# Substitutions in a nanobody against acylphosphatase

Target, acylphosphatase from Bacillaceae: MIAHIIATGKVQGVGFRFTVQQKAISFEITGWVKNLEDGSVEIEAEGTSEQLNIFIQSLKKELNPFVKIKDLHIEVKDVLKGYKKFRVLY

Starting nanobody, numbered sequentially: EVQLVESGGGLVQPGRSLTLSCAASGFTFNTYFVGWYRQAPGKQRELVAAIFLVLIKYADSVKGRFTISRDNAKNSIYLQMNSLRPEDTALYYCARSRSENTPGGADYWGQGTQVTVSS

Here is the predicted structure of the unmutated complex.
């Protein structure tokens, strides 16, 4: 399954992308995370429904105090792209 | 075939409670958001609540008053509506969606069940 996520709020320049990568590695999620020009962060995460569910829940709860998510826009598809790692893109 | 059947709507007085049910068939709950949307006369459909495994989202207008739940054995979701207000009057739909946030992600809808909150 693929989850496509847009995070808005205070999410750039606060260590959020590295936090996302660390959580993804711990839940065995593959995919990528990158900053967008509008100040949001884009995430594409691949895993089982159960892995993605726990990963997304951790993004809503377990963040450092400098990250302030205003909204998570989440869309899921029951497809695979075959990502092998979880990368931070620039 | 995917089916969603709502029940439990009715006329209730303000401050009372009501429970809506949605029986689902033709898909597994663990690959989609399933949730409740509502449409008041002359208004657009809006999210009320959605559930995907342990992920739950509520509209701000219903937080603390409404509770979504699911029963996997019955392939059903429920909406417990407490402290009902006249503003909650709407046609309530059960829907399957790929998105947590928008009606545009929904690909299957129930027929709707009317909730009317009035003296």
């Amino acid at each position: 399954m693929i989850a496509h996520i847009i995070a808005t709020g205070k999410v750039q320049g606060v260590g959020f992308r590295f936090t996302v990568q660390q959580k993804a590695i711990s839940f065995e999620i593959t995919g990528w995370v990158k900053n967008l020009e509008d100040g949001s962060v884009e995430i594409e995460a691949e895993g089982t429904s159960e892995q993605l569910n726990i990963f997304i829940q951790s993004l809503k709860k377990e963040l450092n105090p400098f990250v302030k998510i205003k909204d998570l826009h989440i869309e899921v598809k029951d497809v695979l792209k075959g990502y092998k790692k979880f990368r931070v893109l620039y | 075939e995917v089916q969603l059947v709502e029940s439990g709507g009715g006329l209730v007085q303000p401050g009372r409670s009501l429970t809506l049910s949605c029986a689902a068939s033709g898909f597994t709950f663990n690959t989609y958001f399933v949730g409740w949307y509502r449409q008041a006369p002359g208004k657009q459909r809006e999210l009320v609540a959605a559930i995907f495994l342990v992920l739950i989202k509520y509209a701000d207008s219903v937080k603390g008053r409404f509770t979504i739940s699911r029963d996997n054995a019955k392939n059903s979701i429920y909406l417990q509506m407490n402290s009902l207000r006249p503003e909650d009057t709407a046609l309530y739909y059960c829907a399957r969606s790929r998105s947590e946030n928008t009606p545009g992600g929904a690909d299957y809808w129930g027929q709707g069940t009317q909730v009317t909150v009035s003296s």

All structures and substitution effects here are inferred from computed predictions of the interface, not measured.

## Round 1: N30L and R98Y

Together, N30L and R98Y score far below the starting sequence. Originally, binder N30 in CDR1 makes a backbone hydrogen bond to target S49, and R98 in CDR3 pairs backbone to backbone with target V76. The variant cannot be placed reliably, and neither substitution can be blamed alone. The starting design remains the parent sequence.

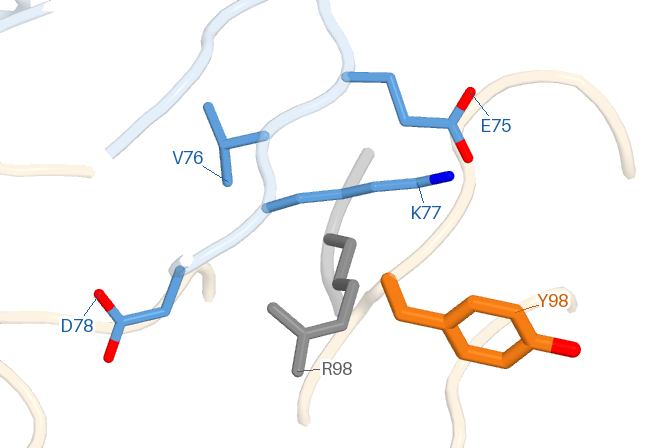
R98Y is overlaid on the parent pose near target E75, V76, K77 and D78, with the old side chain gray, the new one orange and target residues blue. Dashes in these pictures mark polar contacts in a single prediction; only those that persist from model to model count as bonds in the text.

## Round 2: V54M

V54M is predicted to be tolerated, ranking about level with the parent sequence, and is not adopted. Either residue at this CDR2 position makes a backbone hydrogen bond to target N53, which may explain the indifference. Elsewhere, binder E100 loses its salt bridge to target K60 and its backbone pairing with target I74, at no evident net cost.

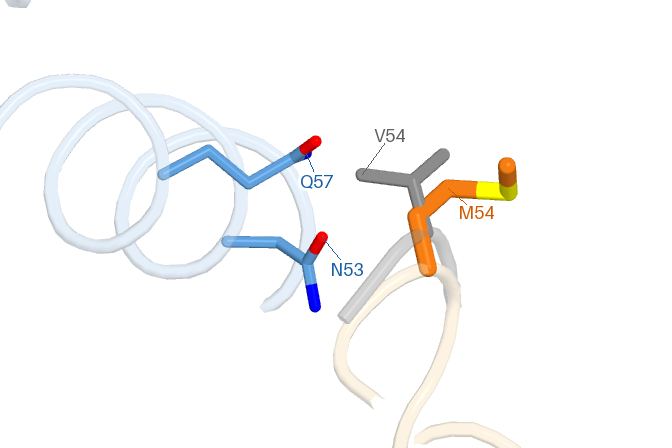
V54M is shown beside target N53 and Q57.

## Round 3: F52I

With F52I, the design ranks far lower. The parent's CDR2 phenylalanine rests against target M1 and S49, while its backbone bonds to target N53. Isoleucine leaves the binding mode uncertain. It is hydrophobic too, but shorter and branched near the backbone, so the reach and flat face of the ring probably matter.

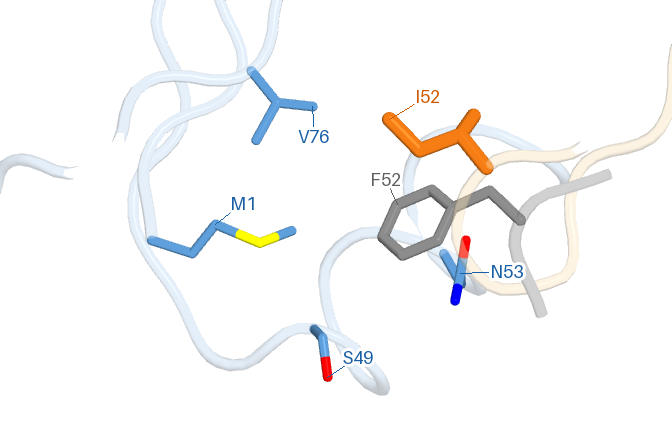
F52I is shown among target M1, S49, N53 and V76.

## Round 4: F33N

F33N is predicted to be severely damaging. Binder F33, in CDR1, covers I74 and V76, two hydrophobic side chains on a target strand. No dependable complex emerges with asparagine, which is presumably too small and polar to bury that patch.

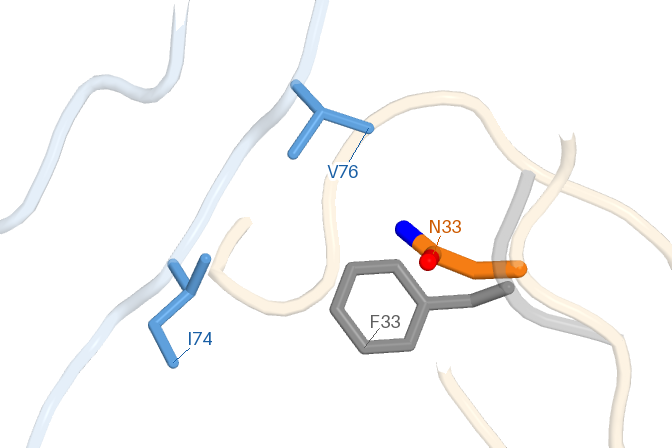
F33N is superimposed on the parent pose beside target I74 and V76.

## Round 5: N30K and L53H

The combination of N30K and L53H scores below the parent sequence. Both sites meet the same target helix: binder N30 bonds to its S49, and binder L53 lies across its S49, E50 and N53. Histidine may fit that surface less well than leucine, but the variant's placement is unsure and the two effects cannot be separated.

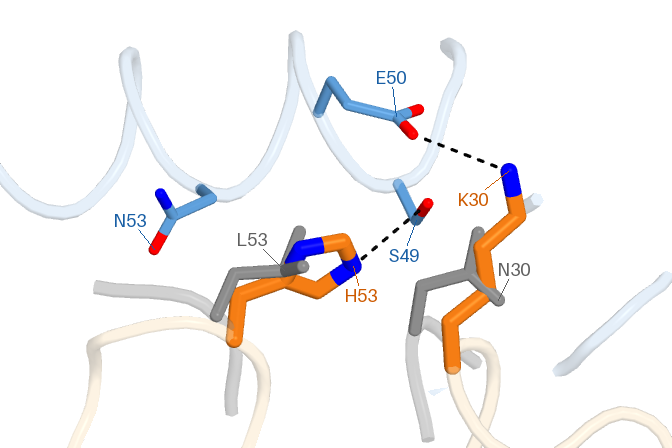
L53H and N30K appear with target S49, E50 and N53.

## Round 6: R98K and T102N

Pairing R98K with T102N also ranks lower. In the parent's CDR3, R98 pairs with the backbone of target V76, whereas T102 has no consistent target contact. The variant has no trustworthy pose despite keeping the positive charge. Arginine may offer more than charge, or threonine may help shape the loop.

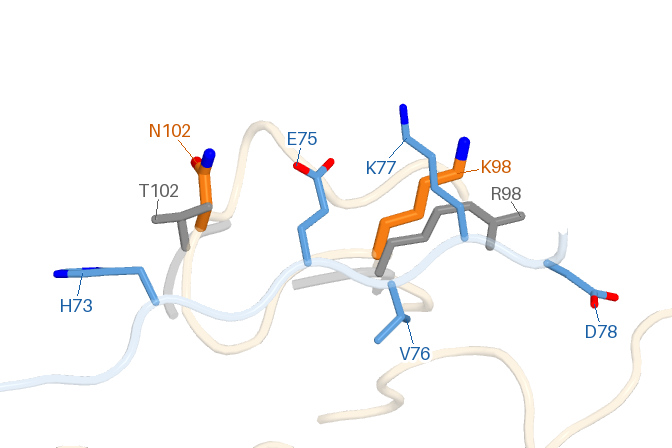
R98K and T102N are shown along target H73 and E75 through D78.

## Round 7: N30E and L55M

N30E with L55M scores far below the parent sequence. Binder L55, in CDR2, nestles among N53, I56 and Q57 of the target helix, and binder N30 bonds to target S49. The new contacts cannot be assigned. Methionine's flexibility could loosen the packing, or glutamate could be repelled by target E50.

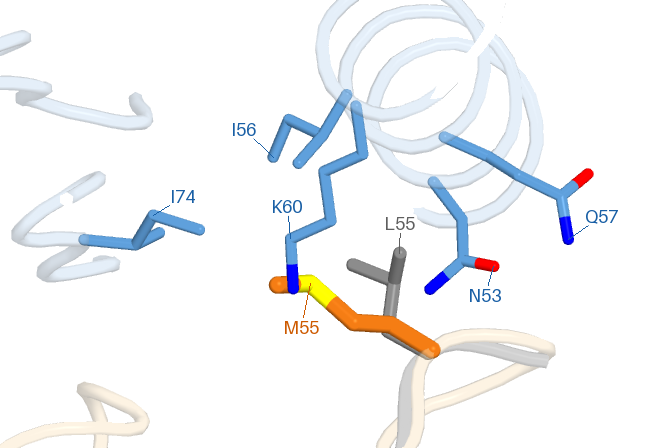
L55M is laid onto the parent pose among target N53, I56, Q57, K60 and I74.

## Round 8: R98F

On its own, R98F is predicted to be damaging. Phenylalanine could in principle keep the backbone pairing with target V76, yet the nanobody finds no convincing position. The side chain therefore seems to matter, perhaps because arginine suits a target strand carrying the acidic E75 and D78.

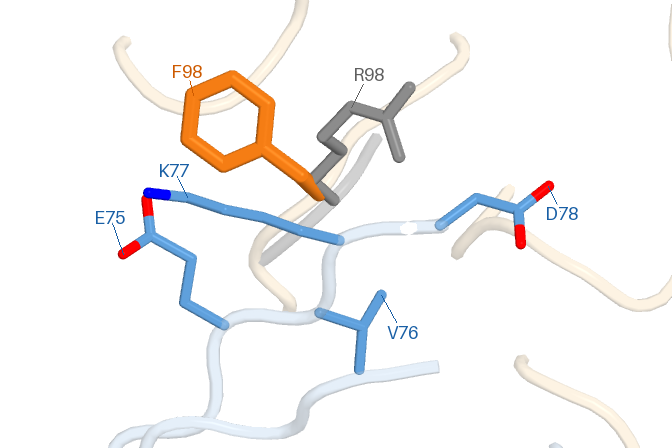
R98F is shown next to target E75, V76, K77 and D78.

## Round 9: N101M

N101M ranks far lower than the parent sequence. Binder N101, in CDR3, only grazes target D71 through I74, and the methionine variant has no well-defined pose. Such light contacts do not explain so large a loss, though a short polar residue may suit this part of the loop.

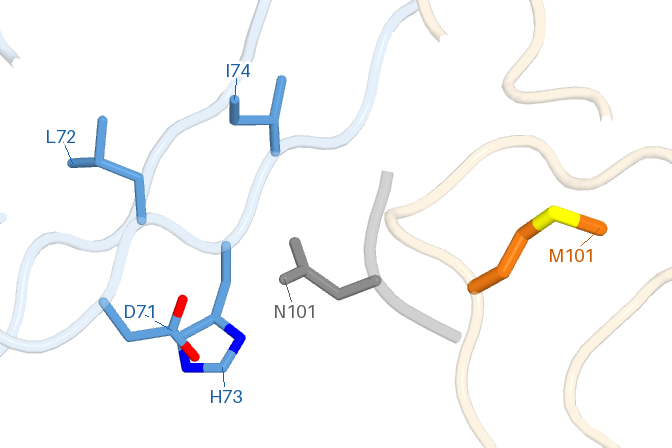
N101M appears alongside target D71, L72, H73 and I74.

## Round 10: T31K

T31K is predicted to be advantageous. The original CDR1 threonine leans on target M1. Lysine keeps that contact and also reaches target D78, packing against it and forming a salt bridge. The gain plausibly comes from adding a complementary charge without giving up existing packing. K31 becomes part of the parent sequence.

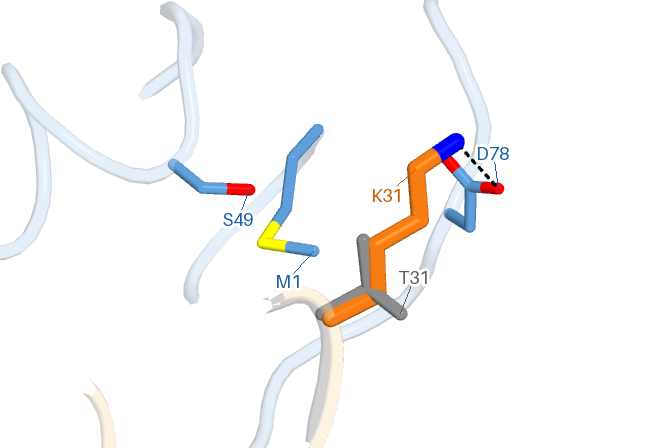
T31K is shown with target M1, S49 and D78.

## Round 11: K31E and E100V

K31E plus E100V scores far below the new parent sequence. The first substitution turns the binder's partner for target D78 into a like charge. The second removes the carboxylate that pairs with target K60, and puts a branched side chain where the binder backbone meets target I74. Either could contribute, and the variant's geometry is too uncertain to say more.

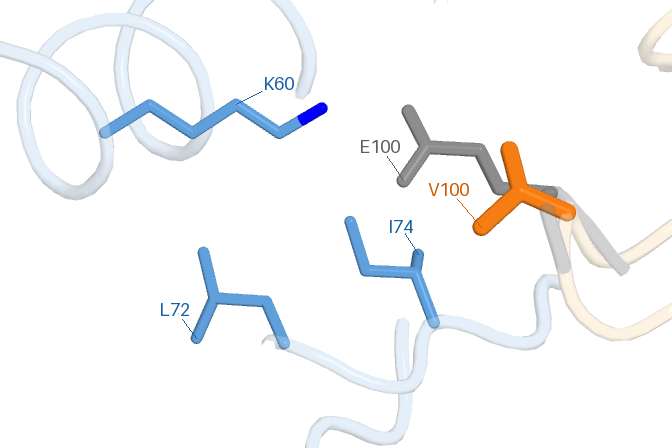
E100V is overlaid on the parent pose near target K60, L72 and I74.

## Round 12: F52S and L53N

Introducing F52S and L53N together is predicted to be highly damaging. In the current parent sequence, F52 touches target M1 and V76, and L53 covers target S49, E50 and N53. No reliable arrangement is found with the two polar replacements, probably because CDR2 loses much of its hydrophobic packing surface.

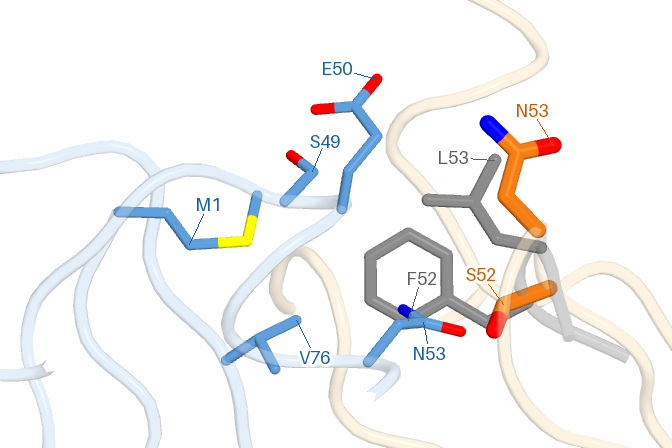
L53N and F52S are superimposed on the parent pose with target M1, S49, E50, N53 and V76.

## Round 13: L55H and N101L

The variant carrying L55H and N101L ranks far lower. Binder residue 55 leaves target N53, I56 and Q57 to lie against target K60, L72 and I74, hydrogen bonding to K60 and the L72 backbone. Binder N101, which in this parent bonds to the backbone of target L72 and I74, becomes a leucine that merely rests on target H73.

The neighbors shift too: binder L53 trades target E50 for target L52, and binder E100 loses its salt bridge and backbone pairing, though it gains another bond to the target I74 backbone. The new contacts apparently fail to make up for the old.

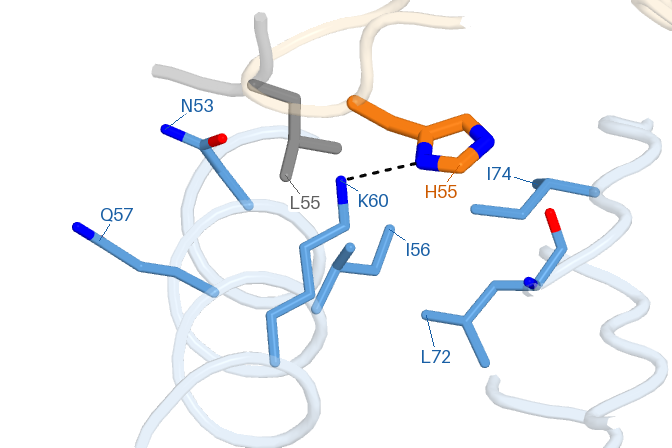
L55H is shown among target N53, I56, Q57, K60, L72 and I74.

## Round 14: K31H and L55E

With K31H and L55E, the nanobody scores far below the parent sequence. Histidine, shorter than lysine and mostly neutral, is likely a poorer partner for target D78. Glutamate brings a charge to where leucine fits against target N53, I56 and Q57. Lacking a credible pose or separate tests, these remain only plausible causes.

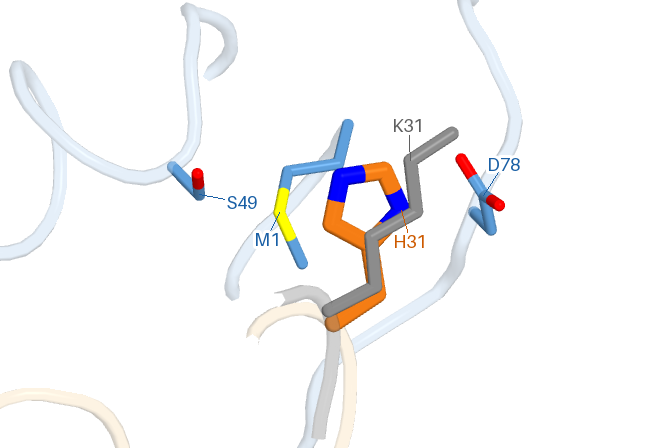
K31H appears beside target M1, S49 and D78.

## Round 15: E100S and N101D

E100S with N101D scores far above the parent sequence. Binder S100 gives up the salt bridge to target K60, keeps the packing and backbone pairing with target I74, and adds a hydrogen bond to that residue's backbone. Binder D101 exchanges asparagine's bonds to the target backbone for one to target H73, despite sitting near the like charge of target D71. Binder K57 also gains a bond to the backbone of target L72.

Short polar side chains may let CDR3 sit more snugly along the strand, although neither substitution can take the credit alone. Both join K31 in the parent sequence.

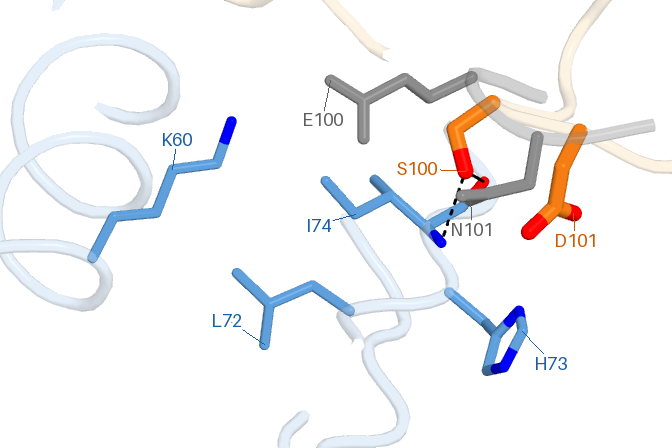
E100S and N101D are shown with target K60, L72, H73 and I74.

## Round 16: S100Y

S100Y is predicted to be strongly damaging. Tyrosine still touches target I74 but loses serine's hydrogen bonding to it, including the backbone pairing. The effect spreads to CDR2: binder K57 loses its bond to target L72, and binder F52 and V54 stop packing against target M1 and N53, respectively, though F52 gains a backbone bond to the latter. The ring is probably too bulky for a close approach to the strand.

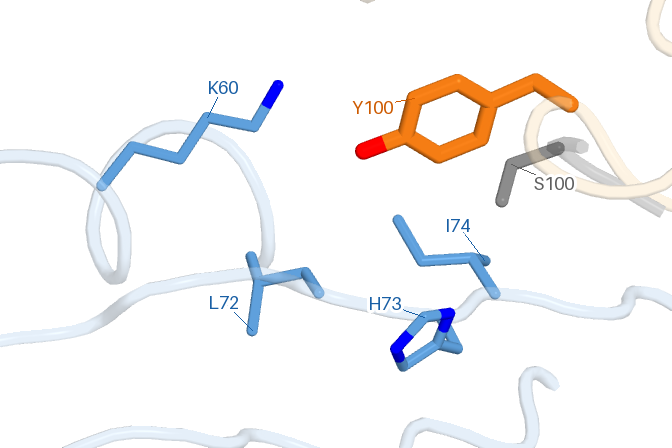
S100Y is shown near target K60, L72, H73 and I74.

## Round 17: V54Q and S99I

Combined, V54Q and S99I rank far lower. Binder V54 now both bonds to and packs against target N53, while binder S99 only brushes target I74 and E75. The variant's placement is unresolved. Since position 54 accepted methionine earlier, crowding of CDR3 by isoleucine is a reasonable suspicion, but glutamine is not cleared.

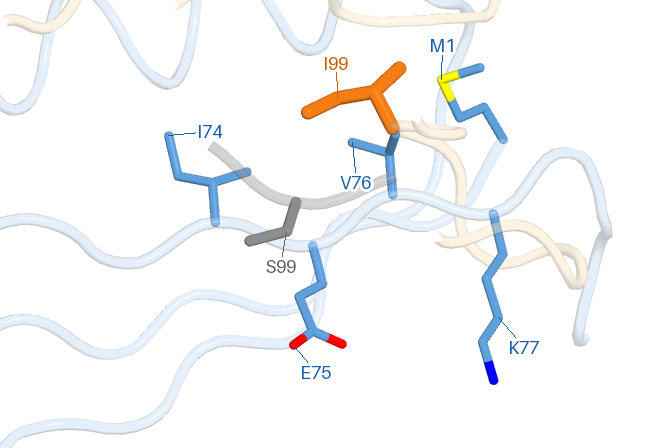
S99I is laid onto the parent pose near target M1 and I74 through K77.

## Round 18: F52H and R98N

F52H together with R98N scores far below the parent sequence. The nanobody adopts a different pose. Where binder F52 sat against target M1 and S49, histidine only skims target S49 and N53. Binder N98 holds no lasting contact, whereas arginine both paired with and lay against target V76. Weakening two footholds at once may account for the shift.

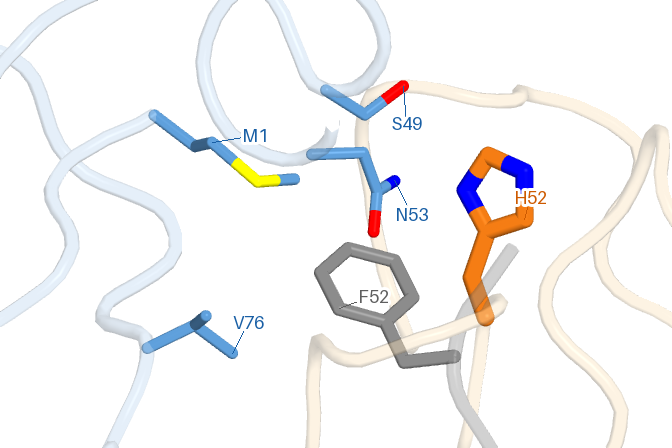
F52H appears with target M1, S49, N53 and V76.

## The design with T31K, E100S and N101D

The best design carries T31K, E100S and N101D. It ranks far higher than the start, and its interface is predicted with confidence.

Final sequence: EVQLVESGGGLVQPGRSLTLSCAASGFTFNKYFVGWYRQAPGKQRELVAAIFLVLIKYADSVKGRFTISRDNAKNSIYLQMNSLRPEDTALYYCARSRSSDTPGGADYWGQGTQVTVSS

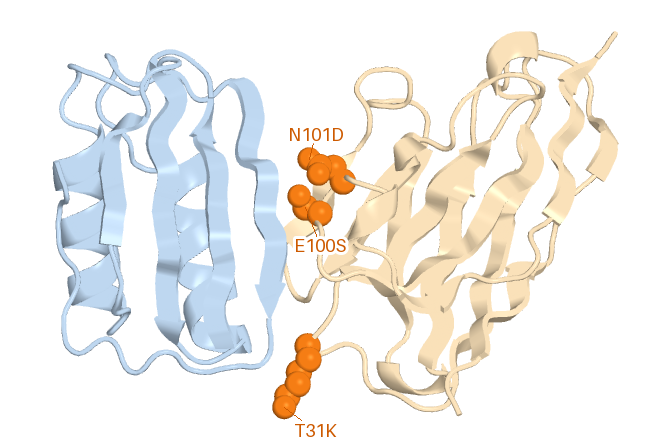
The whole final complex is shown with the target pale blue, the binder pale orange and the side chains from T31K, E100S and N101D as orange spheres.

## What the predictions favor

Along the target strand from D71 to K77, the predictions favor backbone pairing by binder residues 98 and 100 with target V76 and I74. Arginine is the preferred residue tried at 98, and the short, polar S100 and D101 do best as a pair. A salt bridge to target K60 appears dispensable. Binder lysines meet acidic target residues at either end, K31 with D78 and K57 with D71, though position 57 was never varied.

For packing, they favor phenylalanine at binder position 33, over target I74 and V76, and at 52, against target M1 and S49. Binder L53 and L55 cover the target helix and N30 bonds to it, but the evidence for keeping these three comes only from paired substitutions. Position 54 accepts valine or methionine.

The clearest things to avoid are loss of the phenyl rings at 33 and 52, an aromatic residue at 98, and bulky, largely hydrophobic side chains at 100 or 101. More tentatively, the predictions disfavor an acidic residue at 31 and polar replacements for the CDR2 leucines.